# Substitutions in a minibinder against ferredoxin

Target, ferredoxin: MSHENYQSIIETLHECMSTCNHCYDACLKEDNVKMMAQCIRLDRECADICAYLEQALGRGTPFVPELAQVCADICEACGTECKKHDHDHCQKCAEVCFKCAEECKKLAS

Starting binder, 65 residues: SNSFFAFLPADLTEEELEEAEEEAEEILEDYFENGDYDNGYSGSFILKLLIFLAQLRAIKRIRAS

Backbone model:
Amino acid sequence: MSHENYQSIIETLHECMSTCNHCYDACLKEDNVKMMAQCIRLDRECADICAYLEQALGRGTPFVPELAQVCADICEACGTECKKHDHDHCQKCAEVCFKCAEECKKLAS
Amino acid sequence: SNSFFAFLPADLTEEELEEAEEEAEEILEDYFENGDYDNGYSGSFILKLLIFLAQLRAIKRIRAS
Repeated sequence: MSHENYQSIIETLHECMSTCNHCYDACLKEDNVKMMAQCIRLDRECADICAYLEQALGRGTPFVPELAQVCADICEACGTECKKHDHDHCQKCAEVCFKCAEECKKLAS
Repeated sequence: SNSFFAFLPADLTEEELEEAEEEAEEILEDYFENGDYDNGYSGSFILKLLIFLAQLRAIKRIRAS
């Protein structure tokens, strides 16, 4: 087991990464991909920063507050964008992103 | 406190930190707001920029403490 202080948020970050990657792929398969472009971009960036933060926490980074705040900001932006779209994958992604943003904000404070 | 920054230039002036932070924020704002959907940035570039921004802010926090 990694570090027990971060176990819950690591699981949330992993779920957010996985959900955003799934949404990314699903958006690329939509008939109107141009309408999904901002969602696709934010899905990619959100998944990437969540994956990075999970790894950084496992390595004992000294920059936890700042990394968590950046991750929270991107997760909120991704959730806000995905919420605009009625696709199931977008709505699920928005829920997970907002949950992850909330947890990251607690870690940043 | 200075051991935290073994991989960042710990001797940046306050002005240099503010300039670097502002430049990073402008690039990120342009990337996310302008609707440029070409995916021309590599995934690692934006991620590296986000990490860099967090590191600049960490230096400012530690210097202020």

The site is mostly helical. On the target it runs from a polar stretch (Gln38, Arg41, Arg44, Glu45, Asp48) across a hydrophobic patch (Ile49, Tyr52, Leu67, Val70, Ile74) to the loop residues Pro62 and Phe63, with Pro65 and Glu66 alongside. The starting binder lays its third helix along this surface, while its second helix and the following loop meet the polar end.

Nothing here is measured: the structures and every effect on binding come from a model's assessment of predicted interfaces. Each candidate is built from, and compared with, the incumbent, the best design so far.

## 1. Q55E and A58G

With Q55E and A58G, predicted affinity is higher. Binder Gln55 touched only the target's Phe63; Glu55 also packs against Leu67 and hydrogen-bonds to Tyr52, whose hydroxyl suits a carboxylate partner. Gly58 only grazes the target's Phe63 and Glu66, where alanine packed. The pose shifts, bringing binder Ile59 and Ile62 onto the target's loop and drawing binder Tyr31 back. Neither substitution can take sole credit, and both carry forward.

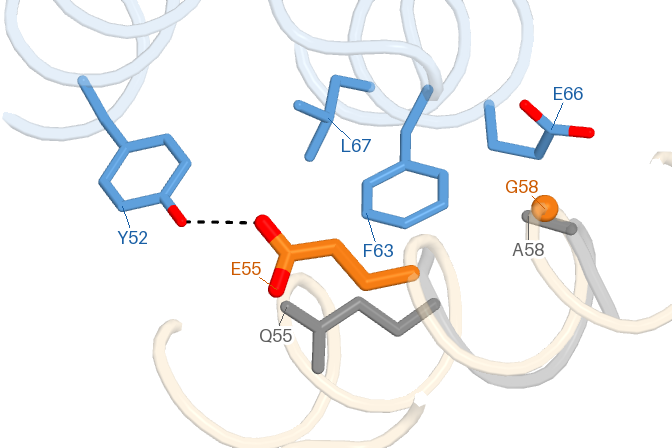
Q55E and A58G beside target Tyr52, Phe63, Glu66 and Leu67, with old side chains gray, new ones orange and target residues blue. The close-ups each come from a single predicted structure, whose polar contacts are dashed; the text goes by what most predictions agree on, which may be fewer bonds.

## 2. R57N and R61L

The candidate carrying R57N and R61L is far less likely to bind, by the model, which cannot place it reliably. Binder Arg57 contributed little contact, but Arg61 formed a salt bridge with the target's Glu66, hydrogen-bonded to the Pro62 backbone and lay against Pro65. Leucine can make neither polar interaction, a plausible cause.

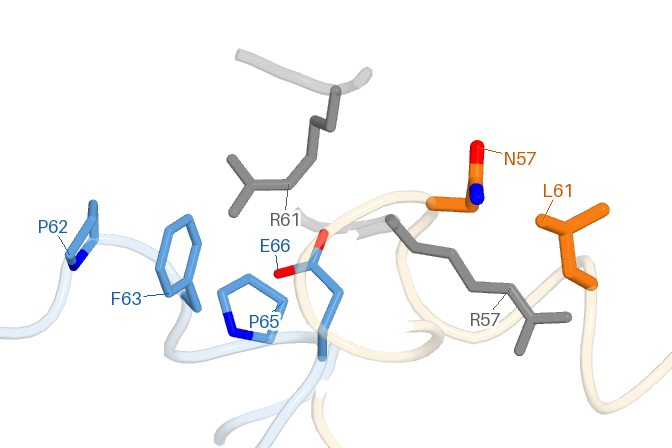
R61L and R57N laid onto the incumbent's pose, near target Pro62, Phe63, Pro65 and Glu66.

## 3. G43S and L50Q

Together, G43S and L50Q are predicted to stabilize the complex. Binder Ser43 rests against the target's Glu45, which glycine hardly reached, and may also steady the helix. Gln50, like the leucine before it, only brushes the target's Val70 and Ile74, so contacts reveal little about its share. This candidate becomes the incumbent.

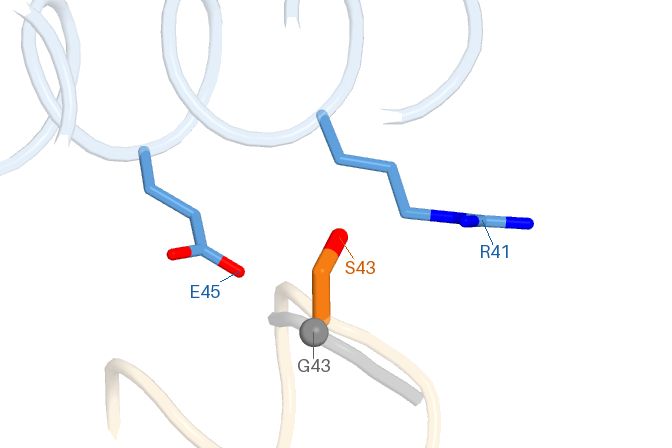
G43S beside target Arg41 and Glu45.

## 4. Q50H and I62M

Q50H with I62M is expected to hurt. Binder His50 sits more fully on the target's Val70 and Ile74, and Met62 keeps isoleucine's contacts with Pro62 and Phe63. Binder Tyr31 and Ser43 gain contacts, while Ile51 leaves the target's Ile49. These changes do not clearly explain the decline, and the incumbent stays.

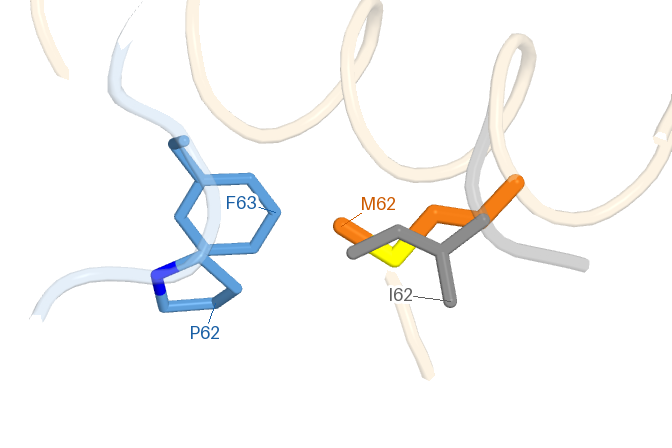
I62M beside target Pro62 and Phe63.

## 5. A54I and R61H

Predicted affinity is much lower with A54I and R61H, and no dependable pose emerges. Binder Ala54 fitted against the target's Glu66 and Leu67, where a branched side chain may lack room. Histidine is shorter than arginine and mostly neutral, so it is a poor replacement in the salt bridge to target Glu66. Either could be responsible.

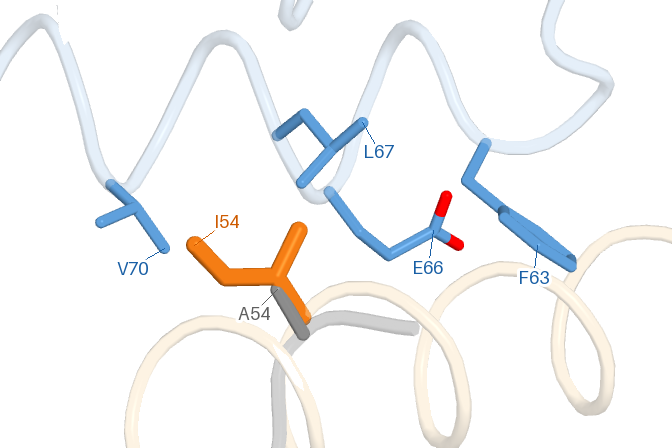
A54I laid onto the incumbent's pose, near target Phe63, Glu66, Leu67 and Val70.

## 6. R57Y and R61M

R57Y and R61M give a candidate predicted to bind far more weakly, with its placement uncertain. Methionine has much of arginine's length but lacks the charged tip that binder Arg61 offered to the target's Glu66 and Pro62 backbone. Tyrosine replaces a marginal contact with target Glu66, though its bulk could also matter.

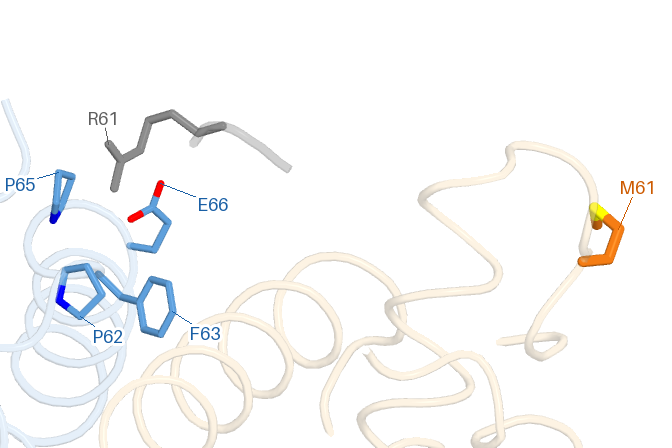
R61M laid onto the incumbent's pose, near target Pro62, Phe63, Pro65 and Glu66.

## 7. Y31F and A54T

The pair Y31F and A54T is predicted to destabilize the complex greatly. Binder position 31 makes only glancing contact before and after. Thr54 keeps alanine's contacts with the target's Glu66 and Leu67 and adds Val70. The added contact may reflect crowding, or a hydroxyl pressed against nonpolar side chains, but neither substitution is isolated.

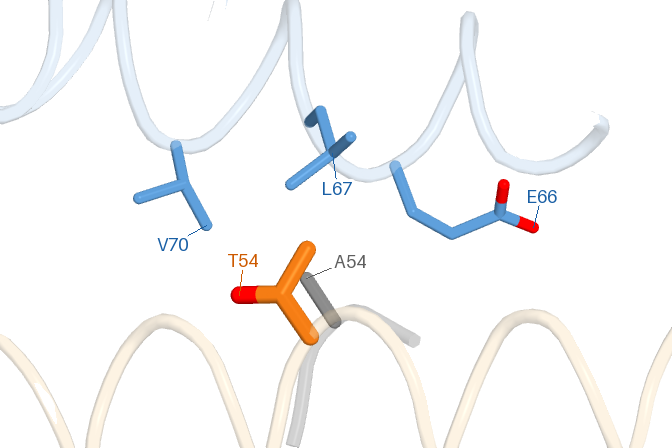
A54T beside target Glu66, Leu67 and Val70.

## 8. L47V and I59V

With L47V and I59V, the binder is more likely to bind, by the model. Binder Leu47 lay on the target's Asp48 and Ile49, whereas the shorter Val47 lies on Glu45. Val59 preserves the contact with target Phe63, and binder Tyr31 regains a hydrogen bond to target Glu45. Smaller side chains may let the helix settle better. Both substitutions join the incumbent.

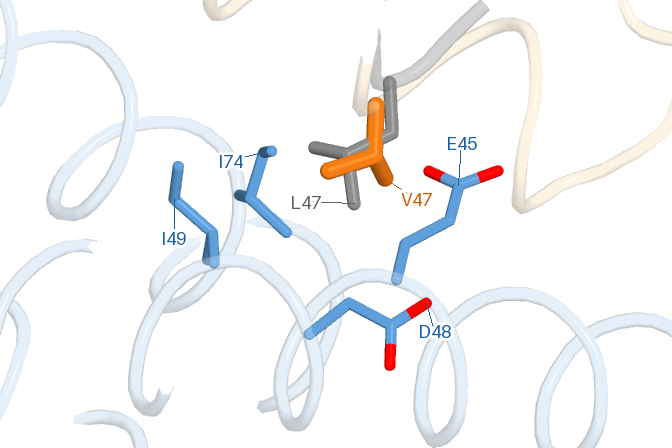
L47V beside target Glu45, Asp48, Ile49 and Ile74.

## 9. Y37E and R57K

Y37E and R57K leave predicted affinity about the same. Binder Tyr37 packed against the target's Gln38 and made a backbone hydrogen bond to Arg41; Glu37 holds no consistent contact. Lys57 skims target Glu66 as arginine did. Neither original side chain appears essential, and the incumbent stands.

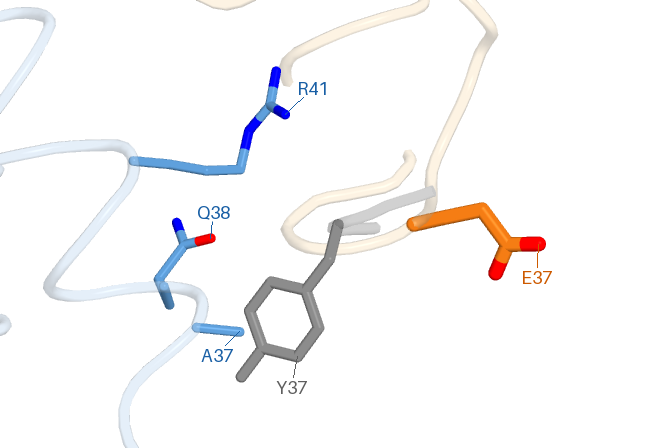
Y37E beside target Ala37, Gln38 and Arg41.

## 10. I46Y and R61K

The I46Y and R61K candidate is predicted to bind more weakly. Binder Tyr46 loses isoleucine's faint contact with the target's Glu45. Lys61 retains the salt bridge to target Glu66 but loses Pro62 and Pro65, while binder Ile62 leaves the target's loop and Ala54 leaves its Leu67. Charge alone seems insufficient, perhaps because arginine's broad tip can engage several partners.

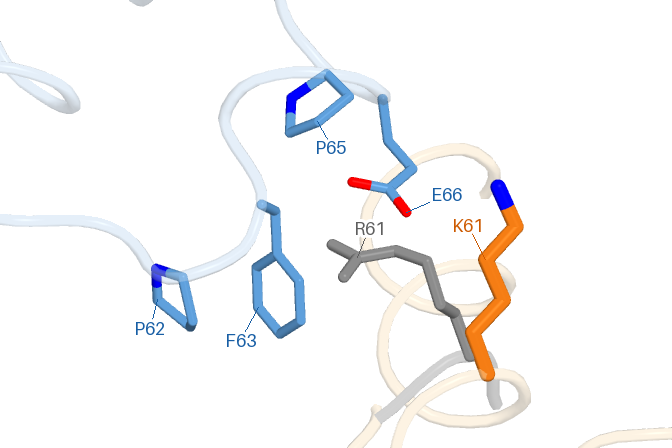
R61K beside target Pro62, Phe63, Pro65 and Glu66.

## 11. V47R and G58F

V47R and G58F are expected to hurt badly. Despite its complementary charge, binder Arg47 scarcely reaches the target's Glu45, where valine packed. Phe58 presses on target Pro62, Phe63 and Glu66, but binder Ser43 and Ile51 lose contacts and Glu55 loses its hydrogen bond to target Tyr52. The ring may wedge the helix away.

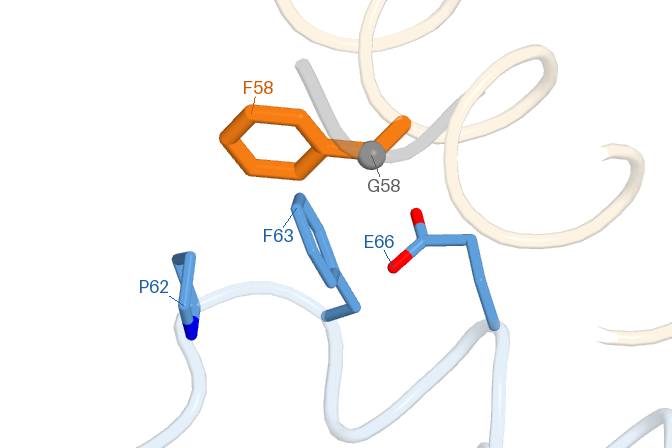
G58F beside target Pro62, Phe63 and Glu66.

## 12. Y31Q and R57Y

By the model, Y31Q with R57Y is much less likely to bind, and its pose is unresolved. Binder Tyr31 hydrogen-bonded to the target's Arg41 and Glu45, which the shorter glutamine may be unable to reach. Tyr57 also appeared in candidate 6, so it remains a suspect.

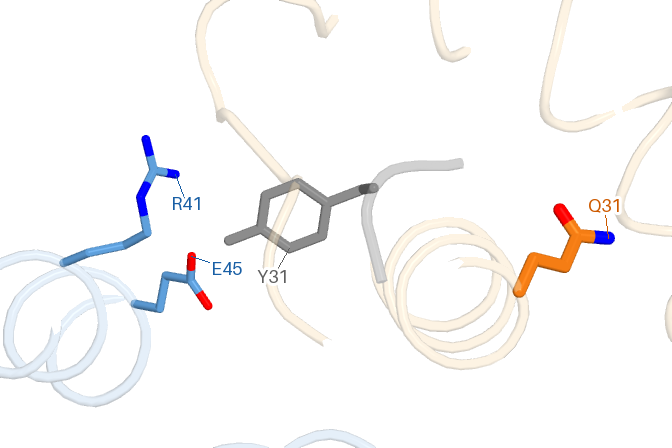
Y31Q laid onto the incumbent's pose, near target Arg41 and Glu45.

## 13. Y31F and I46T

Predicted affinity is lower for Y31F with I46T. Binder Phe31 loses both hydrogen bonds to the target's Arg41 and Glu45, and Thr46 loses a marginal contact with Glu45. The missing tyrosine hydroxyl is the likelier explanation, although position 46 may contribute.

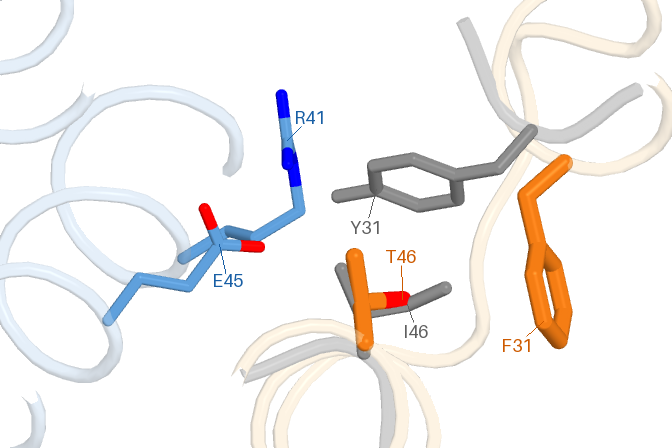
Y31F and I46T beside target Arg41 and Glu45.

## 14. V47A and A54I

V47A combined with A54I is predicted to destabilize the complex severely, leaving no trustworthy pose. Alanine trims the binder side chain that met the target's Glu45. Ile54 again adds bulk facing target Glu66 and Leu67, and its recurrence with a different partner strengthens the case for crowding.

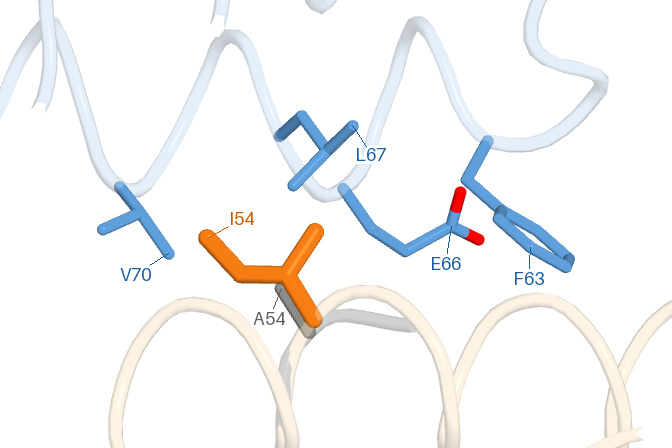
A54I laid onto the incumbent's pose, near target Phe63, Glu66, Leu67 and Val70.

## 15. Q50L and G58K

With Q50L and G58K, the binder is predicted to bind much more weakly, and the model settles on no pose. Binder Gln50 lay against the target's Ile74, but earlier incumbents accommodated leucine there. Suspicion therefore falls on Lys58, which puts a long side chain where glycine just cleared target Phe63 and Glu66.

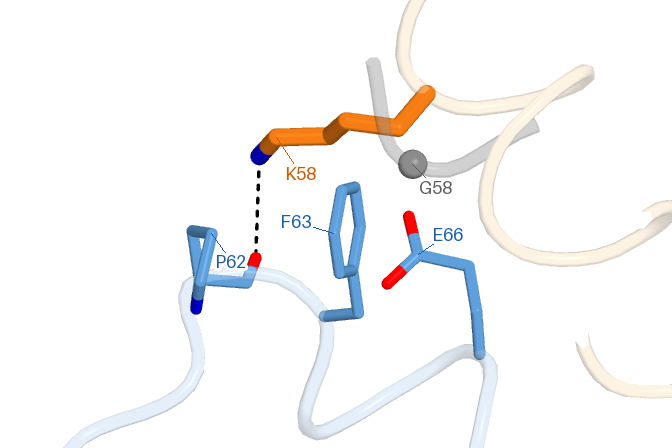
G58K laid onto the incumbent's pose, near target Pro62, Phe63 and Glu66.

## 16. Y41S and R61S

Y41S and R61S are expected to hurt. Binder Ser41 loses tyrosine's backbone hydrogen bond to the target's Arg41, and Ser61 keeps none of arginine's contacts. As with lysine at 61, binder Ile62 comes off target Pro62 and Phe63, suggesting that Arg61 holds this end of the helix down.

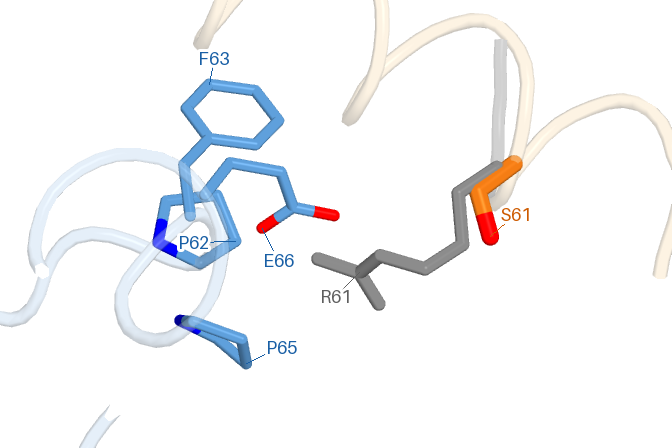
R61S beside target Pro62, Phe63, Pro65 and Glu66.

## 17. A54L and R57K

For A54L with R57K, predicted affinity is far lower and the pose is unreliable. Lys57 was tolerated in candidate 9, which points to binder Leu54. The space against the target's Glu66 and Leu67 appears to fit little more than a methyl group.

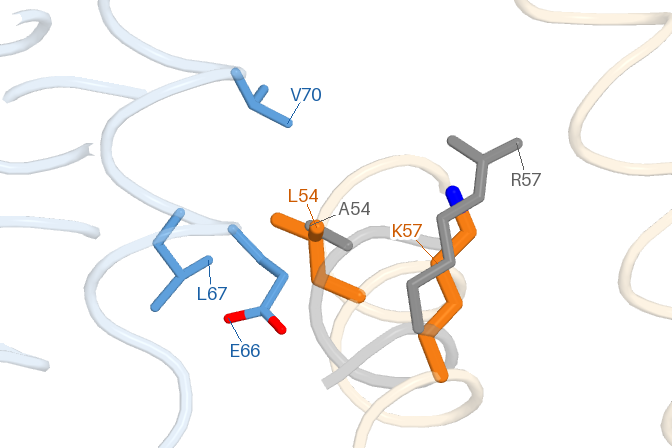
A54L and R57K near target Glu66, Leu67 and Val70.

## 18. Y37V and S43V

Y37V and S43V make little difference to predicted binding. Binder Val37 keeps tyrosine's contacts and adds the target's Ala37. Val43 extends serine's contact with target Glu45 to Arg41 and Arg44. The extra packing brings no clear benefit, so the incumbent remains.

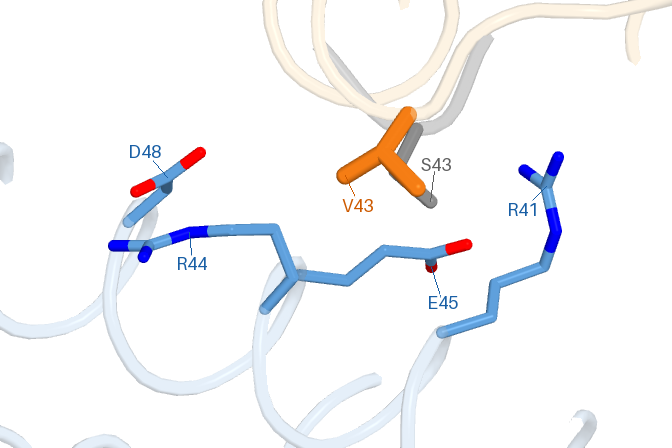
S43V beside target Arg41, Arg44, Glu45 and Asp48.

## What this target wants

The best design is candidate 8, carrying G43S, L47V, L50Q, Q55E, A58G and I59V. It is predicted to bind far more tightly than the start, with a confidently modelled interface.

Final binder: SNSFFAFLPADLTEEELEEAEEEAEEILEDYFENGDYDNGYSSSFIVKLQIFLAELRGVKRIRAS

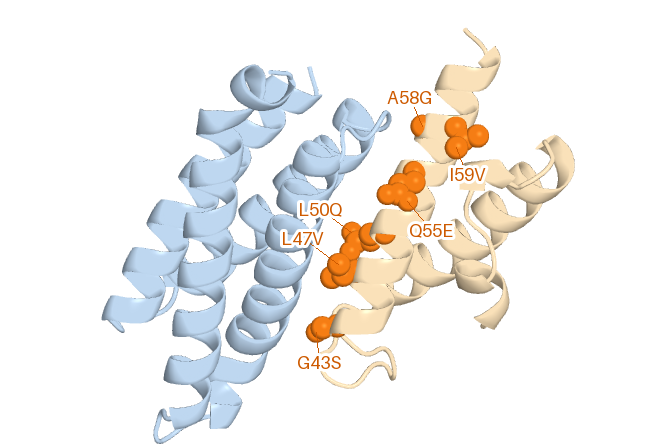
The final complex, with the target pale blue, the binder pale orange and side chains that differ from the start as orange spheres.

Because substitutions came in pairs, preferences at single positions are inferences. The predictions favor a close-lying helix with polar anchors. Binder Arg61 engages the target's Glu66 and Pro62 backbone, Glu55 pairs with target Tyr52, and Tyr31 offers its hydroxyl to target Arg41 and Glu45. The binder's loop adds backbone hydrogen bonds to that same arginine.

Modest hydrophobic side chains suit the packing: binder Val47 on target Glu45, Ile51 on Ile49 and Tyr52, and Val59 and Ile62 on the Phe63 loop. Binder Gln50 serves beside target Ile74, while positions 37 and 43 tolerate some variety.

Above all, the predictions favor keeping binder positions 54 and 58 small, as alanine and glycine. They argue against bulk there, against replacing Arg61 or Tyr31, and against treating added contact as a gain in itself.